Substitutions in a minibinder against a bacterial glyoxalase-family protein

The site posed a problem of mixed chemistry: a binder had to fit a short helix with small, exposed side chains while also accommodating loops that carried both acidic and basic groups. The target was a bacterial protein of the glyoxalase/bleomycin resistance protein/dioxygenase superfamily, and the binder was a helical chain of 64 residues. Every structure and every effect on binding came from computational prediction, and none was measured.

Target sequence: MTDTPLFNRLDHIAIVVRDTDHALAFYRDQLGLPVVLSEEIPSGNVRLTHLDMGNVHLQLVQPLTDDHPLNAHLAQHGEGLHHLCFQTNDVAESLAELPTRGMRAKSETPHDAPRGRKAGFIDPETTRGVVWEMTGPM

Starting binder sequence: GKSPEETFAATKEAMVRRQRAKGAPEELFELIRSANEAQYEKLWNLLTYQPGKTVAELAAALRQ

In the starting model, the binder's first helix ran along the target from Gln76 to Asp66, with binder Arg18 forming a salt bridge to target Asp67. Its third helix lay over target Pro69 and reached toward the loop bearing Lys106. Each design was made from the best design so far, initially the starting sequence, and compared with it.

The first design had glutamine in place of Pro4, which had rested against target Ala75 and Gln76 near the beginning of the binder's first helix. This was predicted to reduce affinity sharply, and no reliable bound arrangement emerged. Proline's compact ring may have both fitted this surface and helped start the helix in a way that flexible glutamine could not.

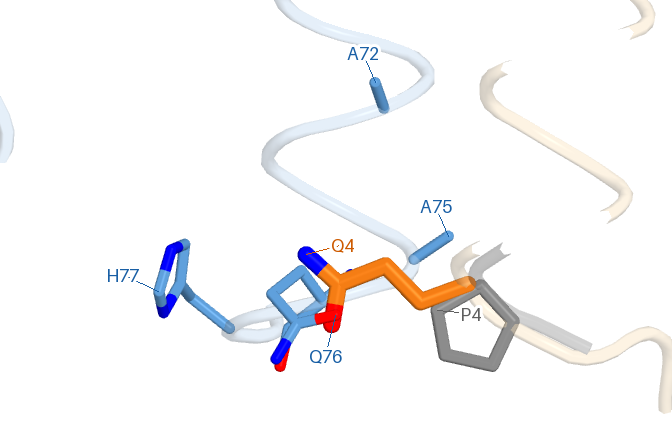
Glutamine in place of Pro4, overlaid on the earlier pose near target Ala75 and Gln76, with the old side chain gray, the new one orange and target residues blue. Dashes in these pictures mark polar contacts in a single prediction; the description keeps to bonds found in a majority of the models.

Next, serine replaced both Thr11, which lay against target Asp67, and Thr48, which only grazed target Ser43. Predicted affinity was badly compromised. Ser11 kept the Asp67 contact and added a hydrogen bond to the Asp66 backbone, while Ser48 remained peripheral. Elsewhere, binder Lys42 lost its salt bridge to target Asp123. Removing the threonine methyl groups may have loosened the packing, but the contacts gave no clear explanation.

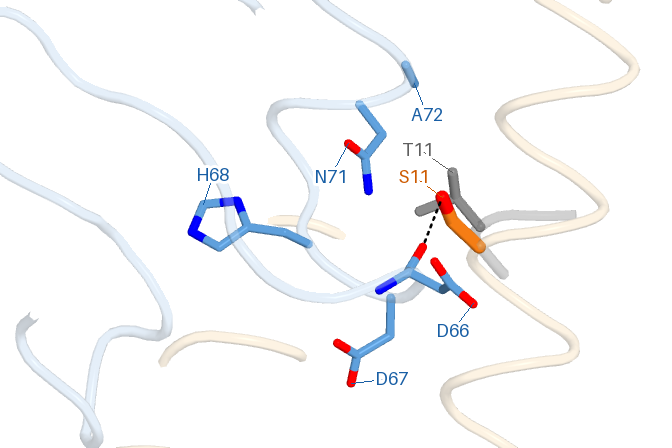
Serine in place of Thr11, with target Asp66, Asp67 and His68.

Aspartate in place of Thr7 was combined with histidine in place of Phe8. The original residues had touched target Ala75 and Ala72, respectively. The pair left the binder a much weaker one by prediction, without a dependable pose. Alanine methyl groups offer nothing to repay the cost of stripping water from polar side chains, a plausible difficulty for either substitution.

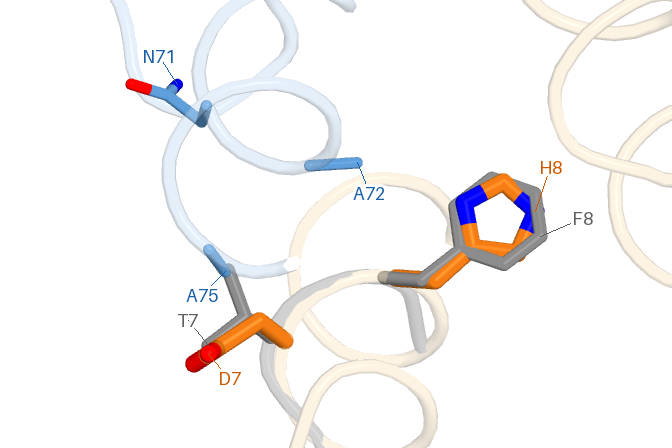
Aspartate at 7 and histidine at 8, overlaid on the earlier pose beside target Asn71, Ala72 and Ala75.

Another design put lysine in place of Thr11, next to target Asp67, and glutamate in place of the binder's Asn45, which leaned on target Lys106. After these substitutions, the binder was expected to bind far more loosely, and it could not be placed with confidence. Both new charges looked complementary on paper, but lysine may have been too long for the space at position 11.

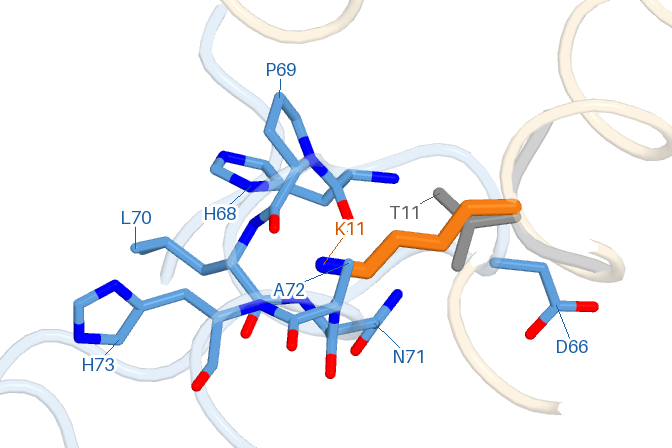
Lysine in place of Thr11, overlaid on the earlier pose among target Asp66, His68, Asn71 and Ala72.

Glycine was then tried in place of Lys42, a third-helix residue that paired with target Asp123 but also sat near the like charge of Arg104. The substitution was predicted to be roughly neutral for binding. Gly42 made no consistent contact, and the binder's Asn45 and Tyr49 slipped away from target Lys106 and Ser107, respectively. Losing an attraction and a repulsion together may have balanced out. Lys42 was retained.

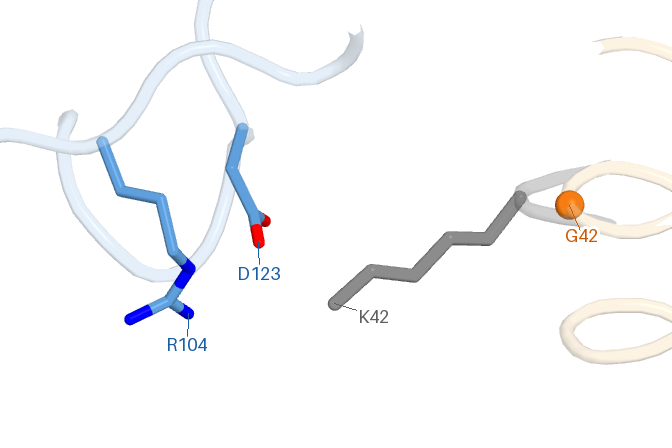
Glycine in place of Lys42, with target Arg104 and Asp123.

Histidine in place of Tyr40 came with phenylalanine in place of Trp44. The tyrosine had hydrogen-bonded to the backbone of target Asp67 and packed against Pro69, while the tryptophan had covered target Gly44 and the stretch from Asp67 to Pro69. In the prediction, the pair rendered the binder far less potent, with no trustworthy pose. Smaller rings probably could not span the same surface, though their separate effects were unresolved.

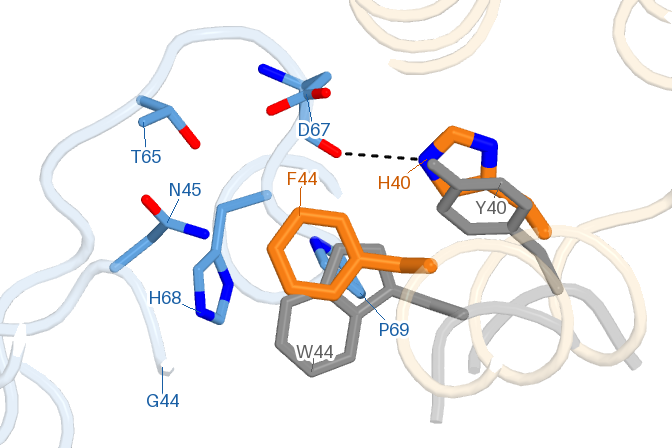
Histidine at 40 and phenylalanine at 44, with target Gly44, Asp67, His68 and Pro69.

Tyrosine was placed at Ala14, which sat against target Asp66 and Asp67, and arginine at the terminal Gln64, which brushed target Arg104 and Glu125. Together they were predicted to reduce affinity greatly, and the binding mode became uncertain. A bulky ring may have crowded the acidic loop, or the added positive charge may have been repelled by Arg104.

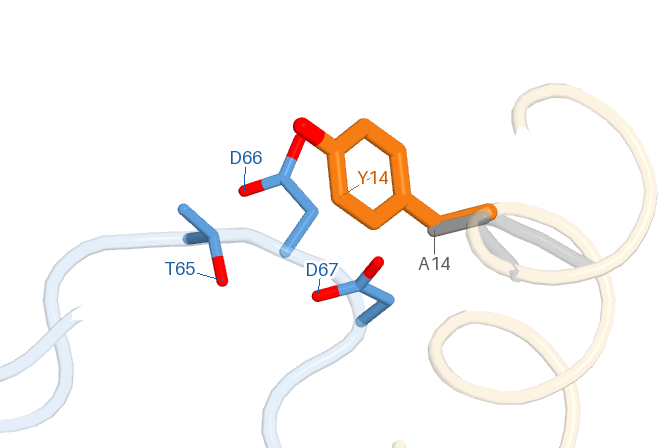
Tyrosine in place of Ala14, overlaid on the earlier pose by target Thr65, Asp66 and Asp67.

Lysine in place of Tyr40 altered only the residue that bridged target Pro69 and the Asp67 backbone. Computed affinity was severely compromised, and no convincing complex formed. A positive charge near an aspartate was apparently a poor exchange for a flat ring that could rest on proline while holding a hydroxyl toward the backbone.

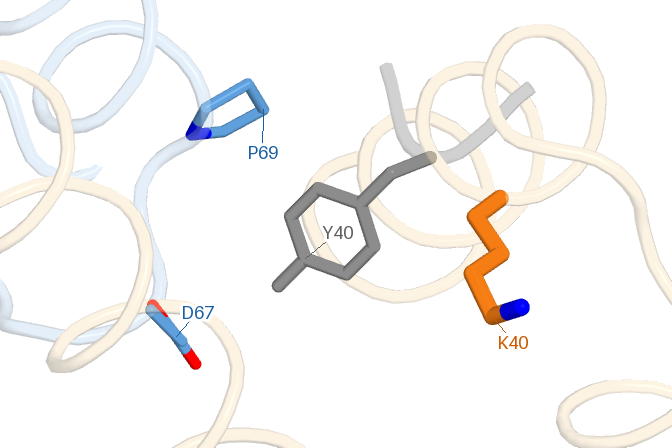
Lysine in place of Tyr40, overlaid on the earlier pose with target Asp67 and Pro69.

Glutamine in place of Pro4, beside target Ala75 and Gln76, was next joined by glutamine in place of Glu41, which touched target Pro69 and formed a salt bridge with Lys106. This left a far weaker predicted binder, again without a settled pose. Because Gln4 alone had done the same, the design said little about neutralizing position 41.

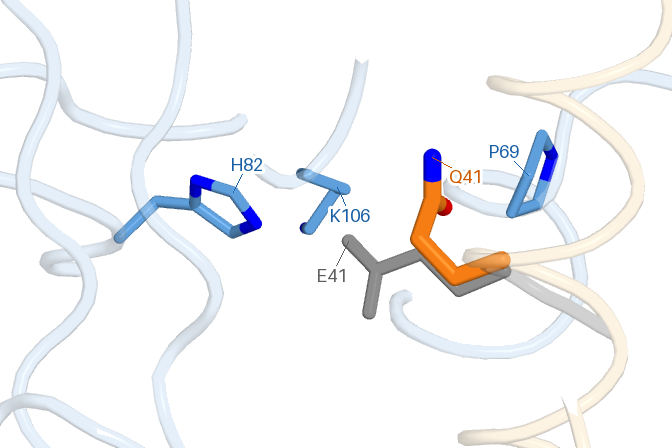
Glutamine in place of Glu41, overlaid on the earlier pose near target Pro69, His82 and Lys106.

Methionine was tried in place of Thr7, the binder's contact with target Ala75. The binder was expected to bind about as before. Met7 still lay against Ala75, and binder Tyr49 lost touch with target Ser107. The position evidently did not need a hydroxyl, but the longer side chain found no new partner. The starting sequence remained the best design so far.

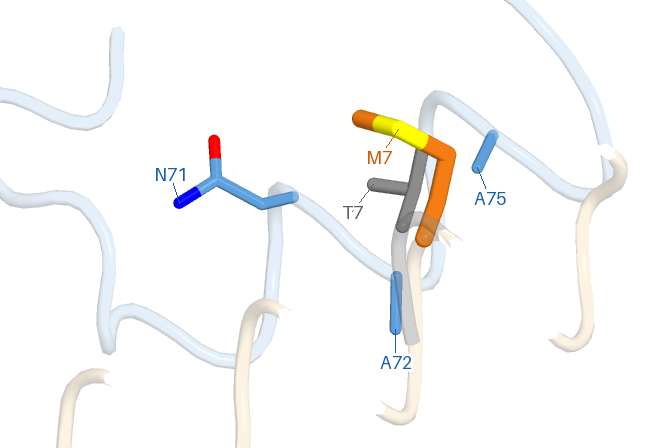
Methionine in place of Thr7, with target Asn71, Ala72 and Ala75.

Valine in place of Thr7 was paired with leucine in place of Phe8, changing the residues against target Ala75 and Ala72. The combination was predicted to be beneficial for binding. Val7 touched Asn71 as well as Ala75, Leu8 kept Ala72, and binder Glu37 also reached Ala72, although Tyr49 left target Ser107. Compact aliphatic groups probably nested better against this helix. Neither substitution could be credited alone, and both were carried forward.

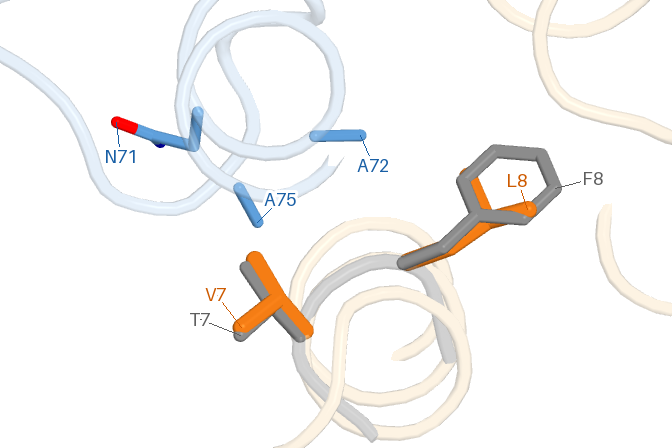
Valine at 7 and leucine at 8, with target Asn71, Ala72 and Ala75.

Leucine then replaced Val7, which touched target Asn71 and Ala75, and phenylalanine replaced Tyr40, the partner of target Pro69 and the Asp67 backbone. These rendered the binder much less potent in the model. Leu7 touched only Ala75, and Phe40 kept Pro69 but could not make the hydrogen bond. Binder Met15 and Trp44 both lost Asp67, despite a new salt bridge from binder Arg17 to target Asp66. The tyrosine hydroxyl may have held this loop in position, although Leu7 could also have contributed.

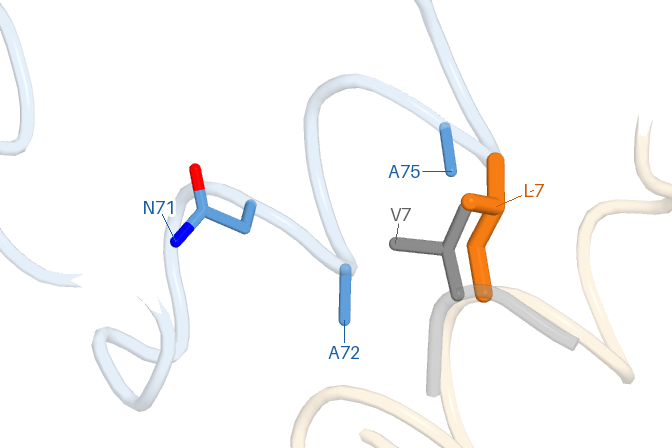
Leucine in place of Val7, with target Asn71, Ala72 and Ala75.

Arginine in place of Leu8, against target Ala72, accompanied tyrosine in place of Glu41, against target Pro69 and Lys106. The pair was predicted to lower affinity steeply. Arg8 kept Ala72 and hydrogen-bonded to Gln76, and Tyr41 spread across Pro69, Leu70, His82 and Lys106. The salt bridge was gone, however, as was the contact of binder Glu37 with Ala72. The broader coverage perhaps could not offset a lost ion pair or a charge placed over alanine.

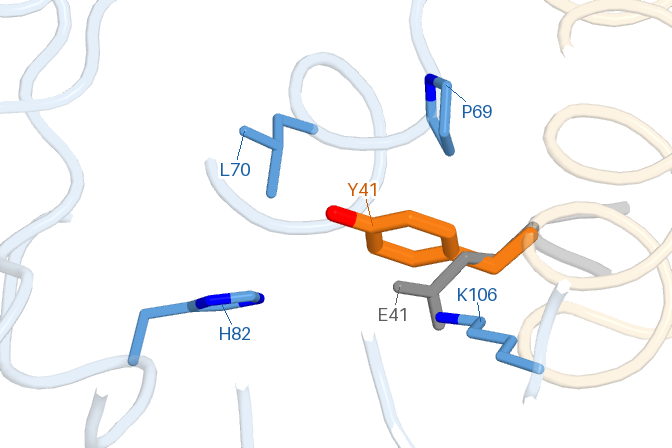
Tyrosine in place of Glu41, with target Pro69, Leu70, His82 and Lys106.

Lysine was put in place of Met15, a first-helix residue packed against target Asp67. Predicted affinity was heavily compromised, and the binder had no well-defined position. Methionine may have supplied nonpolar packing that lysine could not, and a second positive charge may have been unwelcome beside binder Arg18, which already paired with that aspartate.

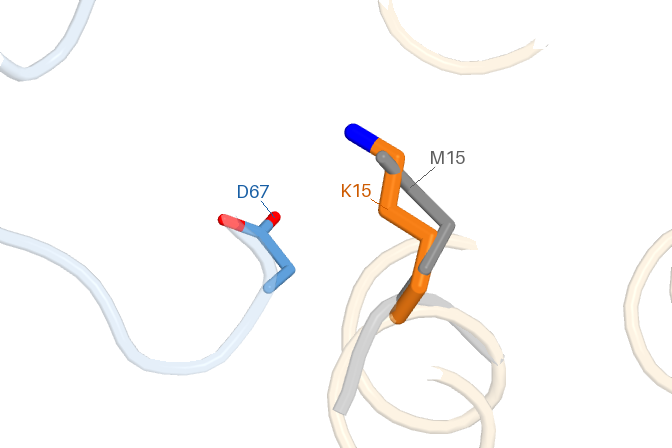
Lysine in place of Met15, overlaid on the earlier pose next to target Asp67.

Isoleucine went in place of Glu37, the third-helix residue that had come to touch target Ala72. This left the binder a stronger one by prediction. Ile37 made the same contact, so the gain probably came from its chemistry: a hydrocarbon suits an alanine methyl better than a carboxylate that must shed water. This became the best design so far.

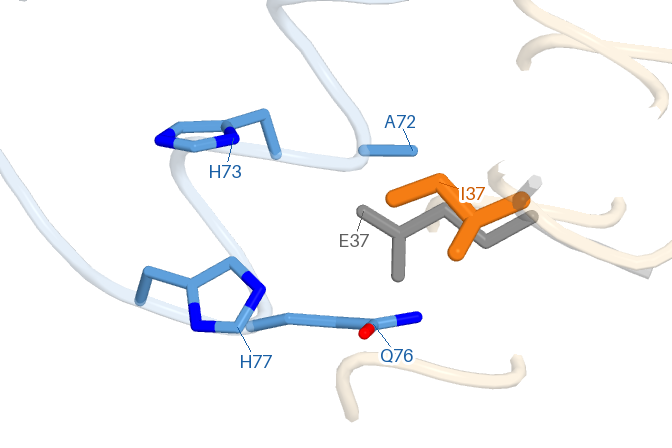
Isoleucine in place of Glu37, with target Ala72, His73, Gln76 and His77.

Asparagine in place of Ala14, against target Asp66 and Asp67, was combined with isoleucine in place of Glu41, against target Pro69 and Lys106. Afterward the binder was expected to bind much more loosely. Asn14 added a hydrogen bond to the Asp66 backbone, while Ile41 kept Pro69 but lost the salt bridge. Binder Val7 and Ile37 also withdrew from target Asn71 and Ala72, respectively. Either the missing charge or extra bulk at 14 could have shifted the fit.

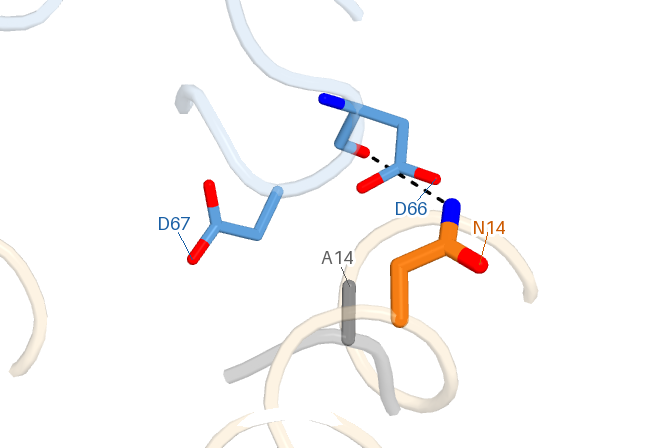
Asparagine in place of Ala14, with target Asp66 and Asp67.

Aspartate was tried in place of Glu41, shortening the side chain that met target Pro69 and Lys106. The substitution was predicted to be beneficial for binding and was kept. Asp41 preserved both the packing and the salt bridge, so the contacts did not explain the gain. A shorter side chain may have made the same ion pair while giving up less freedom of movement.

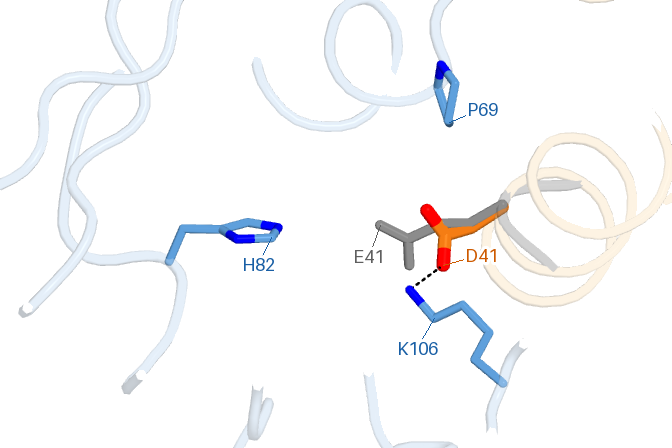
Aspartate in place of Glu41, with target Pro69, His82 and Lys106.

The best design overall carried Val7, Leu8, Ile37 and Asp41. It was predicted to bind far better than the starting sequence, with a confidently modelled interface.

Final binder sequence: GKSPEEVLAATKEAMVRRQRAKGAPEELFELIRSANIAQYDKLWNLLTYQPGKTVAELAAALRQ

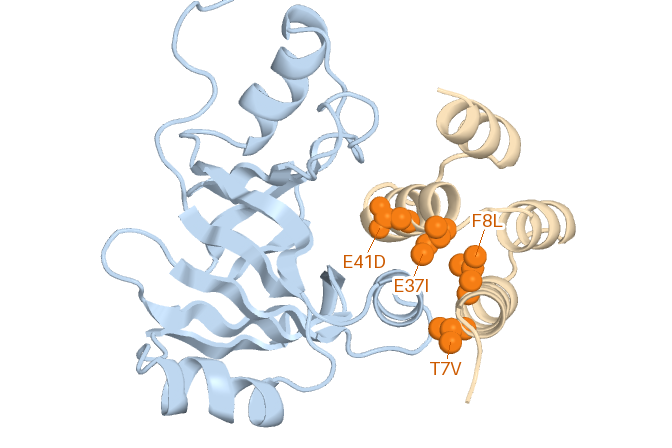
The final complex, with the target pale blue, the binder pale orange and the side chains that differ from the start as orange spheres.

Along the target helix from Asn71 to Gln76, the predictions favored compact nonpolar binder residues: proline at 4, valine and leucine together at 7 and 8, and isoleucine at 37. Around target Asp66 to Pro69, they favored keeping binder Thr11, Ala14, Met15, Tyr40 with its hydroxyl, and the broad ring of Trp44, although only positions 15 and 40 were changed alone. Binder Arg18 supplied the counter-charge to Asp67 and was never varied. Opposite target Lys106 they favored an acid at 41, aspartate over glutamate. Binder Lys42 appeared dispensable, and Tyr49 and Gln50 lined the edge near target Ser107.

The predictions argued against adding lysines around Asp67 simply because it was acidic. Less certainly, since the substitutions came in pairs, they disfavored charges at 7 and 8, bulk at 14 and loss of the acid at 41. An extra hydrogen bond or wider contact was not enough when the existing packing and ion pairs were disturbed.